# Designing a nanobody against a bacterial peptidyl-prolyl cis-trans isomerase

The target is a bacterial peptidyl-prolyl cis-trans isomerase: MTYTTTASGLQYEDTNSGEGAEARAGQSVRVHYTGWLHQDGQQGAKFDSSRDRGDPFEFPLGAGMVIKGWDEGVQGMKVGGRRTLIIPAALGYGARGAGGVIPPNATLQFDVELLGVGG

The starting nanobody, numbered sequentially along its chain, is: QVQLQESGGGLVQPGGSLRLSCAASGFTFEDYNLYWVRQAPEKGLEWVSVIREDDGKKYYADSVKGRFTVSRDNAKNTLYLQMNSLKPEDAAQYYCAKIERGLFGLEYDVRGQGTQVTVSS

A model of the two together, with the target as the first chain:
């Protein structure tokens, strides 16, 4: 597995490229995701998954409604694709974390499957 | 202290309209992206609309595009949601919120007590 590192420090790898429409900023997108802590270069504890709820998550891409790593990392995915994101704390929840679920300064790992783009 | 208070919910017939209001205090209103979410029974929170602080751009969930309009009045520290052509599937508790933490922050973002929208069937 070879991650691409962007200028922001986001790392990603497409585990499946997908063949459908490309996700772009300004579009509503629908995803399934699973999130884990990323500790010592390894996948750590799972903290959330849309698959556990059975409902895809819809959000406006690039709108600041999700963490910065998602607003950057989901762009360019194609429908049917899957992407692994490794998100440094600066693009996630920073030094504050998130309500005892995400500790301070946590690096995050996500699997994201793009199910659809709005329109 | 940060406070958000939703109002304007009620019972409406399918095809009807409601206008929700969200009165905000305790923070610099114009500095934050603000959004509406809703929760139907037995479901998680569903994003409905967001309006950005920096450029005022508005975004809507696919299920409400063309029927709902979000707006903000910075002079009154109030966020609005105009809901037209209401459907039974729009019935939910509606909350306004300010964005601090993003996706998983919806549970941790400050939001009000909500206002109930019921669409008769």
């Amino acid at each position: 597995m070879t991650y691409t590192t962007t200028a922001s420090g986001l790392q990603y790898e497409d585990t499946n490229s997908g063949e459908g429409a490309e996700a772009r900023a300004g579009q509503s997108v629908r995803v399934h995701y699973t999130g884990w802590l990323h500790q010592d270069g390894q996948q750590g504890a799972k903290f959330d998954s849309s698959r556990d709820r059975g409902d895809p998550f819809e959000f406006p891409l690039g709108a600041g409604m999700v963490i910065k790593g998602w607003d950057e990392g989901v762009q360019g995915m194609k429908v049917g694709g899957r992407r692994t994101l490794i998100i440094p704390a600066a693009l996630g929840y920073g030094a504050r974390g998130a309500g005892g679920v995400i500790p301070p300064n946590a690096t995050l790992q996500f699997d994201v499957e793009l199910l659809g783009v709005g329109g | 202290q940060v406070q958000l208070q939703e109002s304007g919910g009620g019972l409406v017939q399918p095809g009807g309209s409601l206008r929700l209001s969200c009165a905000a205090s305790g923070f610099t209103f114009e500095d934050y992206n603000l959004y509406w979410v809703r929760q139907a029974p037995e479901k998680g929170l569903e994003w409905v609309s967001v309006i950005r602080e920096d450029d005022g751009k508005k975004y809507y969930a696919d299920s409400v595009k063309g029927r709902f309009t979000v707006s903000r009045d910075n002079a009154k520290n109030t966020l609005y949601l105009q809901m037209n052509s209401l459907k039974p599937e729009d019935a939910a508790q509606y909350y306004c919120a300010k964005i601090e933490r993003g996706l998983f922050g919806l549970e941790y973002d400050v939001r009000g007590q909500g206002t109930q929208v019921t669409v008769s069937s």

All structures and binding outcomes here come from computation, not measurement.

## CDR3 and its neighboring loops

The first mutant carries I99V, R101I and G102K in the binder's CDR3. In the parent (the best design so far), I99 rests against target M65, R101 grazes target G97, A98 and G99, and G102 has no stable partner. In silico, these edits should lower affinity for the target. No reliable binding mode emerges, so contacts cannot tell us which edit is responsible.

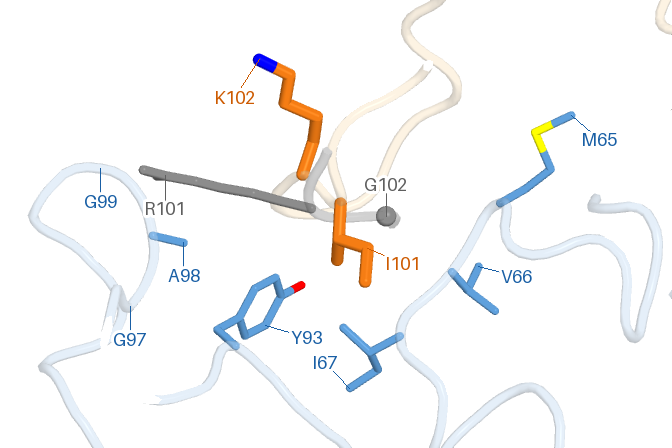
R101I and G102K near target Y93 and G97 to G99, with old side chains gray, new ones orange and target residues blue. These views use one predicted model apiece and draw its polar contacts as dashes; the text follows the consensus of the predictions, so the two can differ.

The second mutant pairs Y32D in CDR1 with F104G in CDR3. Binder Y32 makes no lasting contact, whereas F104 lies against target Y33 and F110 and hydrogen-bonds through its backbone to target Y93. With this pair, predicted binding gets worse. The mutant cannot be placed with confidence. The missing ring at 104 or the new charge at 32 could each be to blame.

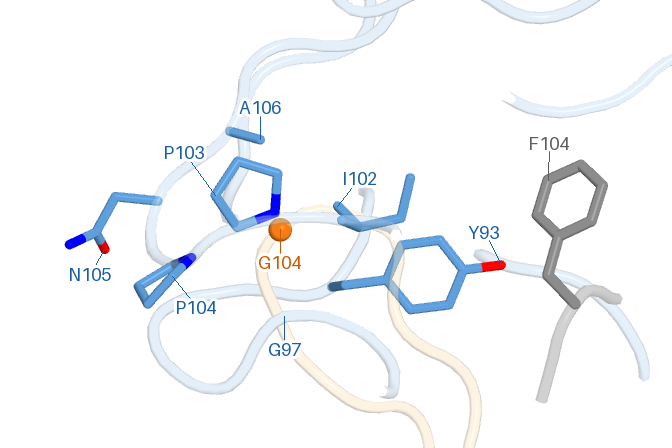
F104G laid onto the parent's pose, near target Y93, G97 and I102 to A106.

Next come Y59N and F104W. Binder Y59, in CDR2, covers target G26, P60 and A63, while F104 meets the rings of target Y33 and F110. Adding these edits to the binder is expected to make binding weaker. The pose is uncertain. Asparagine may offer too little flat surface, or tryptophan may be too bulky for its site.

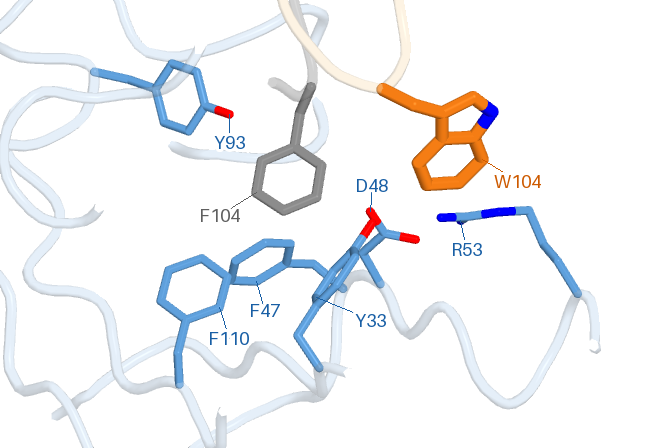
F104W among target Y33, F47, Y93 and F110.

The fourth mutant combines R101I, G102R and Y108F. Of these CDR3 residues, only R101 reaches the target in the parent, brushing its G97 to G99 stretch. The edits leave predicted affinity about as it is, and the parent is retained.

The binder shifts: I101 meets target M65 and V66, F108 also meets M65, and R102 skims target Y93. Binder Y35 gains a hydrogen bond to the target A63 backbone, and V50 settles against that alanine. Binder R52 leaves it for the target G62 backbone, and F104 loses target Y33. The gains plausibly just offset the losses.

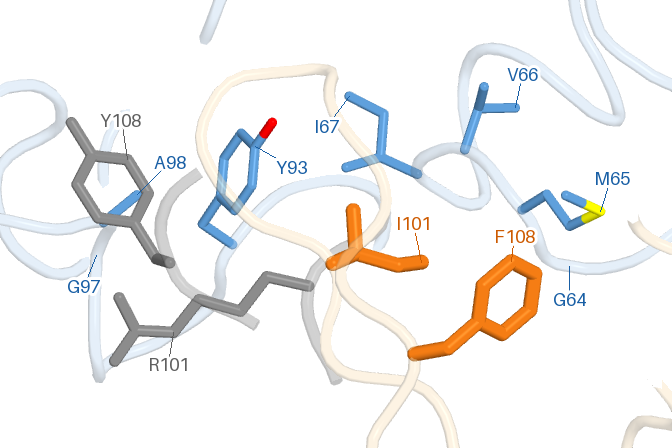
R101I and Y108F with target M65, V66, I67 and Y93.

The fifth mutant makes the edits Y59V and L103F. Binder Y59 spans target G26, P60 and A63, and L103 only brushes target Y93. This variant is predicted to lose affinity. It has no dependable pose to inspect, but valine may be too short to replace the tyrosine ring, or a rigid phenylalanine may fit poorly at 103.

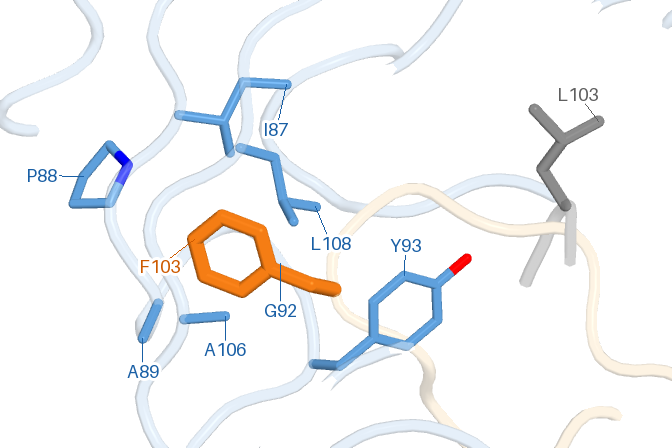
L103F laid onto the parent's pose, near target I87, Y93 and L108.

## CDR2, CDR3 and the target loop around M65

The sixth mutant brings together R52L, R101T and G102T. Binder R52, in CDR2, leans on target A63 and hydrogen-bonds to its backbone. R101 lightly touches target G97 to G99, and G102 has no steady partner. The computed verdict on this variant is detrimental, and its placement is unresolved. A leucine side chain cannot donate arginine's hydrogen bond, which is one possible cost, although the threonines may also matter.

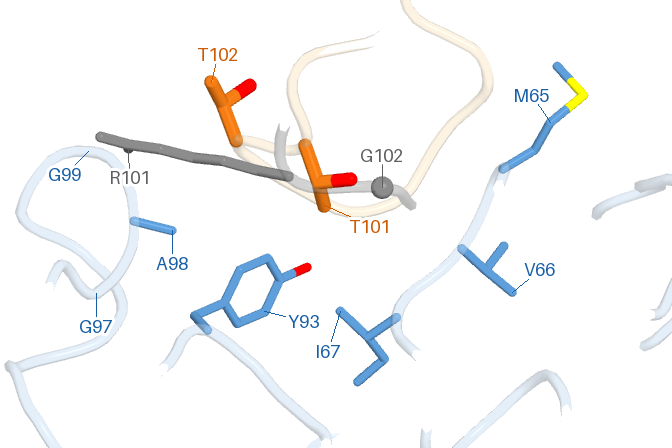
R101T and G102T near target V66, Y93 and A98.

The seventh mutant joins Y32D, I99V and G102L. Among the original residues, only I99 holds a steady contact, with target M65. In silico, the combination should reduce affinity. No trustworthy pose is available to explain the loss. Y32D has now appeared in two poorer mutants, so this tyrosine might support the binder's own loops, but it is never edited alone.

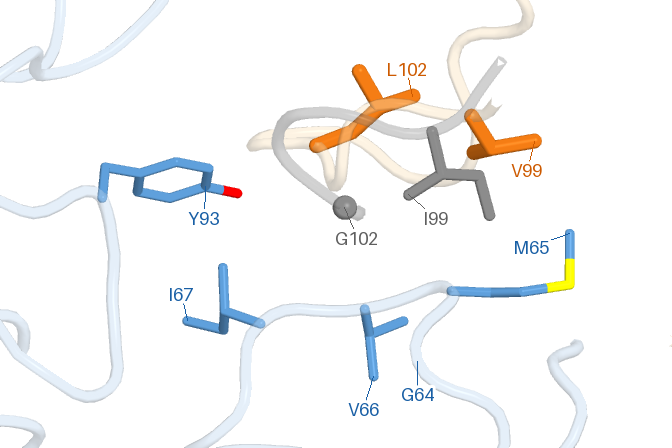
G102L and I99V beside target G64 to I67 and Y93.

The eighth mutant carries I99R and R101I, replacing the isoleucine against target M65 and the arginine that skims target G97 to G99. Here, modelled binding gets worse, and the binder finds no convincing position. Because R101I is tolerated in the fourth mutant, suspicion falls on I99R, which would put a charge against a nonpolar methionine. The accompanying edits differ, so this remains an inference.

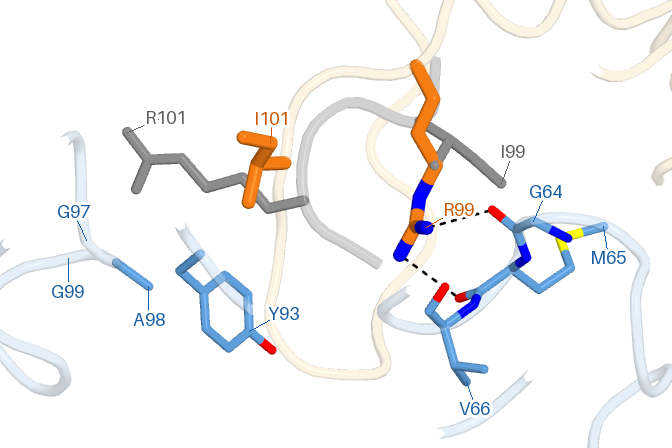
R101I and I99R near target M65, V66 and G97 to G99.

The ninth mutant introduces R52F, R101S and F104Y. In the parent, R52 bonds to the target A63 backbone, R101 grazes the loop around target A98, and F104 contacts target Y33 and F110. Adding these edits should weaken predicted binding. The resulting geometry is unreliable. Like leucine, phenylalanine at 52 lacks a side-chain hydrogen-bond donor, and a hydroxyl at 104 may be hard to accommodate among the target's rings.

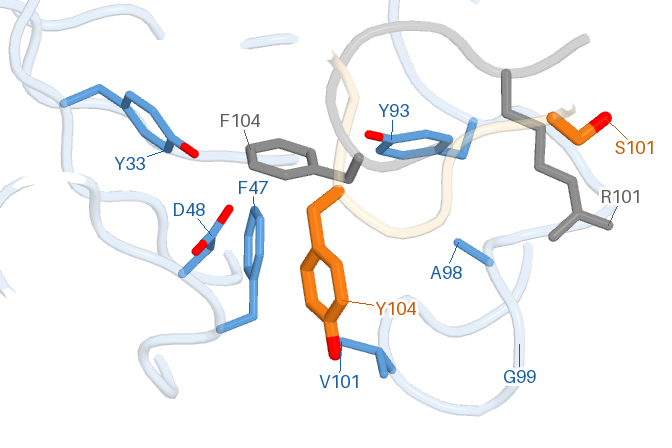
F104Y and R101S with target Y33, F47, D48 and Y93.

The tenth mutant combines V50I in CDR2 with F104G. Binder V50 scarcely reaches target P60 and A63, while F104 sits against target Y33 and F110. These edits improve predicted affinity, and the mutant becomes the parent.

The longer I50 presses on target A63 and M65, and the G104 backbone hydrogen-bonds to target Y33. Binder L103 now nestles among target I67, W70, Y93 and F110. New hydrogen bonds link binder N33 to the target G64 backbone and the binder R101 backbone to target Y93, while Y59 loses target G26. Removing the ring may let L103 enter this hydrophobic pocket. Yet F104G fares worse alongside Y32D, so the credit belongs to the pair.

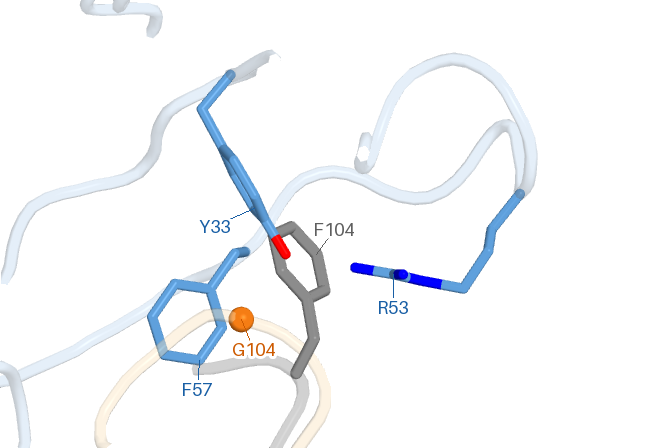
F104G near target Y33, R53 and F57, with the previous binder laid onto the new pose.

## CDR3 at the aromatic pocket

The eleventh mutant adds L34M, G104F and Y108F to this parent. Binder L34 has no regular target contact, G104 bonds through its backbone to target Y33, and Y108 brushes target D48 and R53. The variant is expected to lose affinity.

The restored F104 contacts target Y33, D48 and F57, but binder L106 loses target M65, and neither M34 nor F108 engages the target. A ring at 104 may gain its contacts at the expense of the surrounding loop, and the missing hydroxyl at 108 may also count.

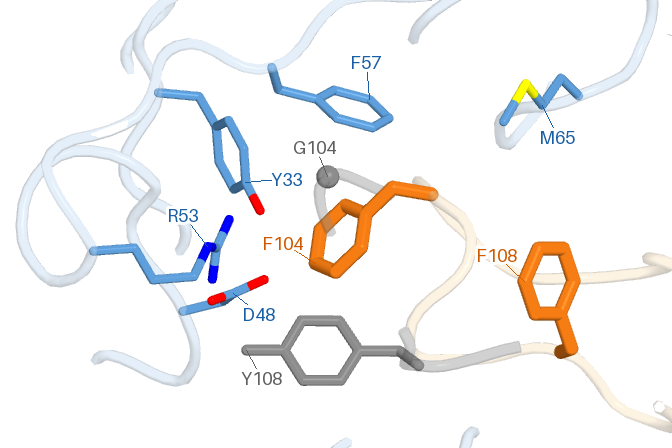
G104F and Y108F with target Y33, D48, R53 and F57.

The twelfth mutant carries I99Y, R101K and G105S. In the parent, I99 meets target M65, the R101 backbone bonds to target Y93, and G105 grazes target R53 and F57. The calculation judges this variant detrimental.

Y99 reaches target M65 and V66, but K101 only skims target I67 and Y93, without the hydrogen bond, and S105 has no steady partner. Since lysine has the same backbone as arginine, the lost bond suggests that the loop has moved, which any of these edits could cause.

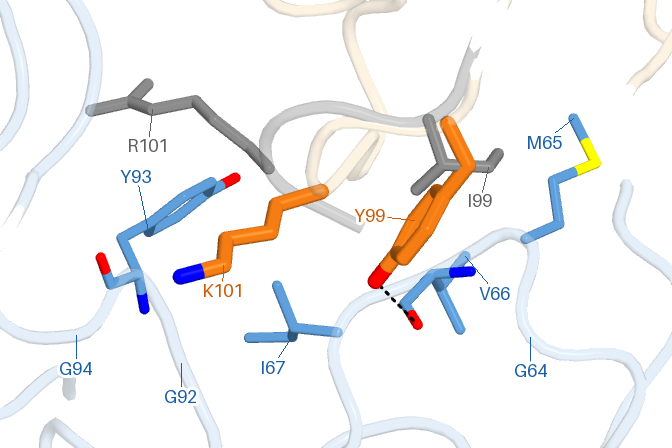
R101K and I99Y near target M65, V66 and Y93, with the parent laid onto the mutant's pose.

The thirteenth mutant combines I99V, L103V and L106Y. Binder I99 and L106 both rest on target M65, and L103 lies among target I67, W70, Y93 and F110. In silico, these edits should raise affinity greatly, and the mutant becomes the parent.

V99 keeps the contact with target M65, and V103 fits among target Y33, V66, I67, W70 and F110. Y106 retains target M65, adds target F57 and hydrogen-bonds to the target E58 backbone. Binder framework residue W47 regains packing on target E58 and F59, although the hydrogen bonds from binder Y59 to target G62 and from binder G104 to target Y33 disappear. Compact valine probably suits the pocket, while tyrosine supplies both a ring and a polar tip, but their separate shares are unknown.

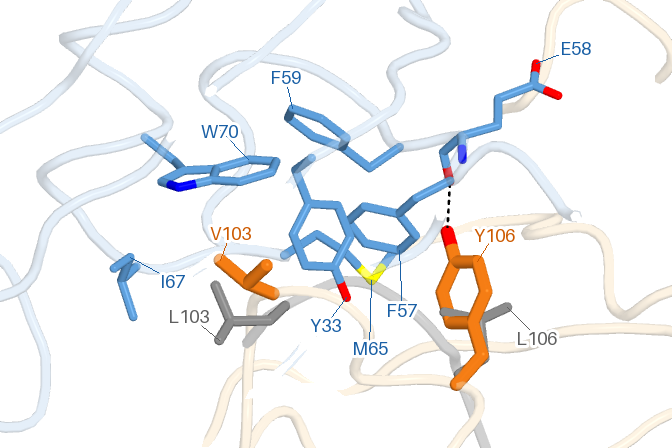
L103V and L106Y among target Y33, F57, E58, M65, I67 and W70.

## Contacts around the pocket rim

The fourteenth mutant makes the edits Y35K, R101G and G104D. Binder Y35, in CDR1, lies against target M65. R101 now forms a salt bridge with target D48 and holds target Y93 through packing and a backbone hydrogen bond. G104 lightly touches target Y33, R53 and F57. With these edits, predicted binding gets far worse.

K35 and G101 merely brush the target loop at M65, and D104 skims the rim, including the like-charged target D48. Binder V103 and Y108 pick up target Y93, but W47 loses target S28 and E58, and R52 loses its packing on target A63. The missing salt bridge, poorer cover of the methionine and charge repulsion may all contribute.

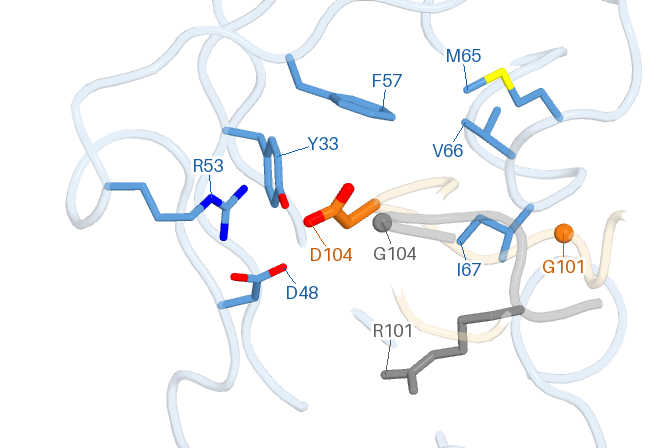
R101G and G104D near target Y33, D48, R53 and M65, with the parent laid onto the mutant's pose.

The fifteenth mutant carries I50V and G104F. Binder I50 rests on target M65, while G104 just reaches target Y33, R53 and F57. Adding these edits is predicted to make binding much weaker.

V50 still meets target M65, and F104 finds target Y93, but the pose shifts. Binder R101 loses its salt bridge to target D48 and its hydrogen bond to target Y93, and Y108 loses its hydrogen bond to that same D48. As in the eleventh mutant, a ring at 104 appears to displace its neighbors, although I50V may share the blame.

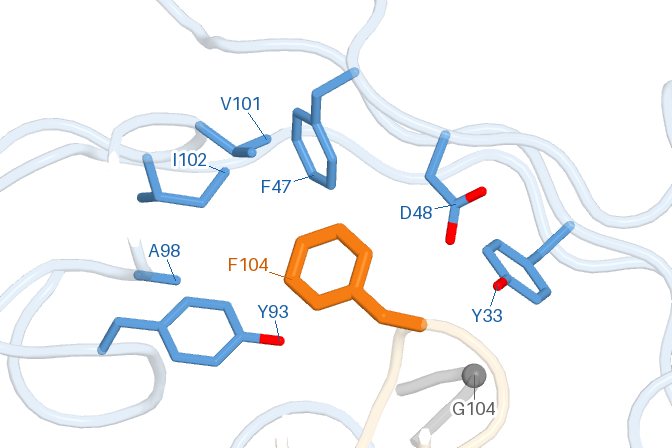
G104F among target Y33, F47, D48 and Y93.

The sixteenth mutant combines N33Q, Y59M and E107W. Binder N33 hydrogen-bonds to the target G64 backbone, Y59 touches target A63, and E107 lies along target R53. These edits sharply weaken predicted affinity, and no credible pose remains. Glutamine may be too long for the hydrogen bond, methionine lacks the flat ring, and tryptophan removes a negative charge beside an arginine. The result cannot separate these possibilities.

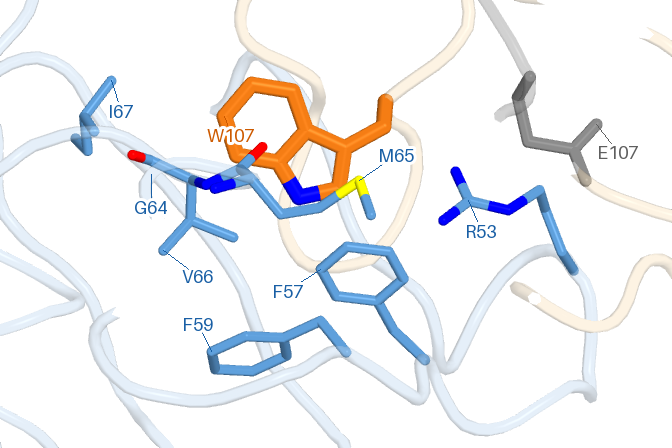
E107W laid onto the parent's pose, near target R53, F57 and M65.

## The interface as a whole

The best design is the thirteenth mutant, which carries V50I, I99V, L103V, F104G and L106Y. Its interface is modelled with confidence, and it is predicted to bind far better than the starting nanobody.

Its sequence is: QVQLQESGGGLVQPGGSLRLSCAASGFTFEDYNLYWVRQAPEKGLEWVSIIREDDGKKYYADSVKGRFTVSRDNAKNTLYLQMNSLKPEDAAQYYCAKVERGVGGYEYDVRGQGTQVTVSS

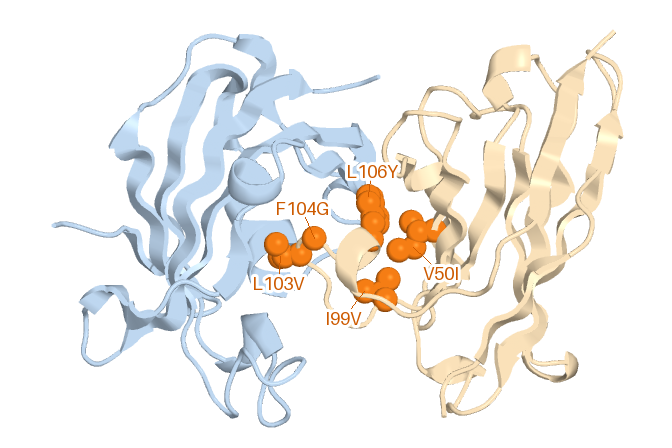
The final complex, with the target pale blue, the binder pale orange and side chains that differ from the start as orange spheres.

The predictions favor a binder that surrounds target M65 with aromatic and aliphatic side chains, here Y35, W47, I50, V99 and Y106. In CDR3, they favor a compact valine at 103 for the pocket lined by target Y33, V66, I67, W70 and F110, a glycine at 104, and a tyrosine at 106 that reaches target F57 and the E58 backbone.

Around this core, they favor polar partners: binder N33 and R52 for the target backbone at G64 and A63, and binder R101, E107 and Y108 for target D48 and R53. Because the edits come in groups, each single-residue preference is provisional. With that caution, the predictions argue against charges beside target M65, a ring or an acid at binder 104 once 103 occupies the pocket, and the replacement of binder R52, Y59 or a salt-bridged R101.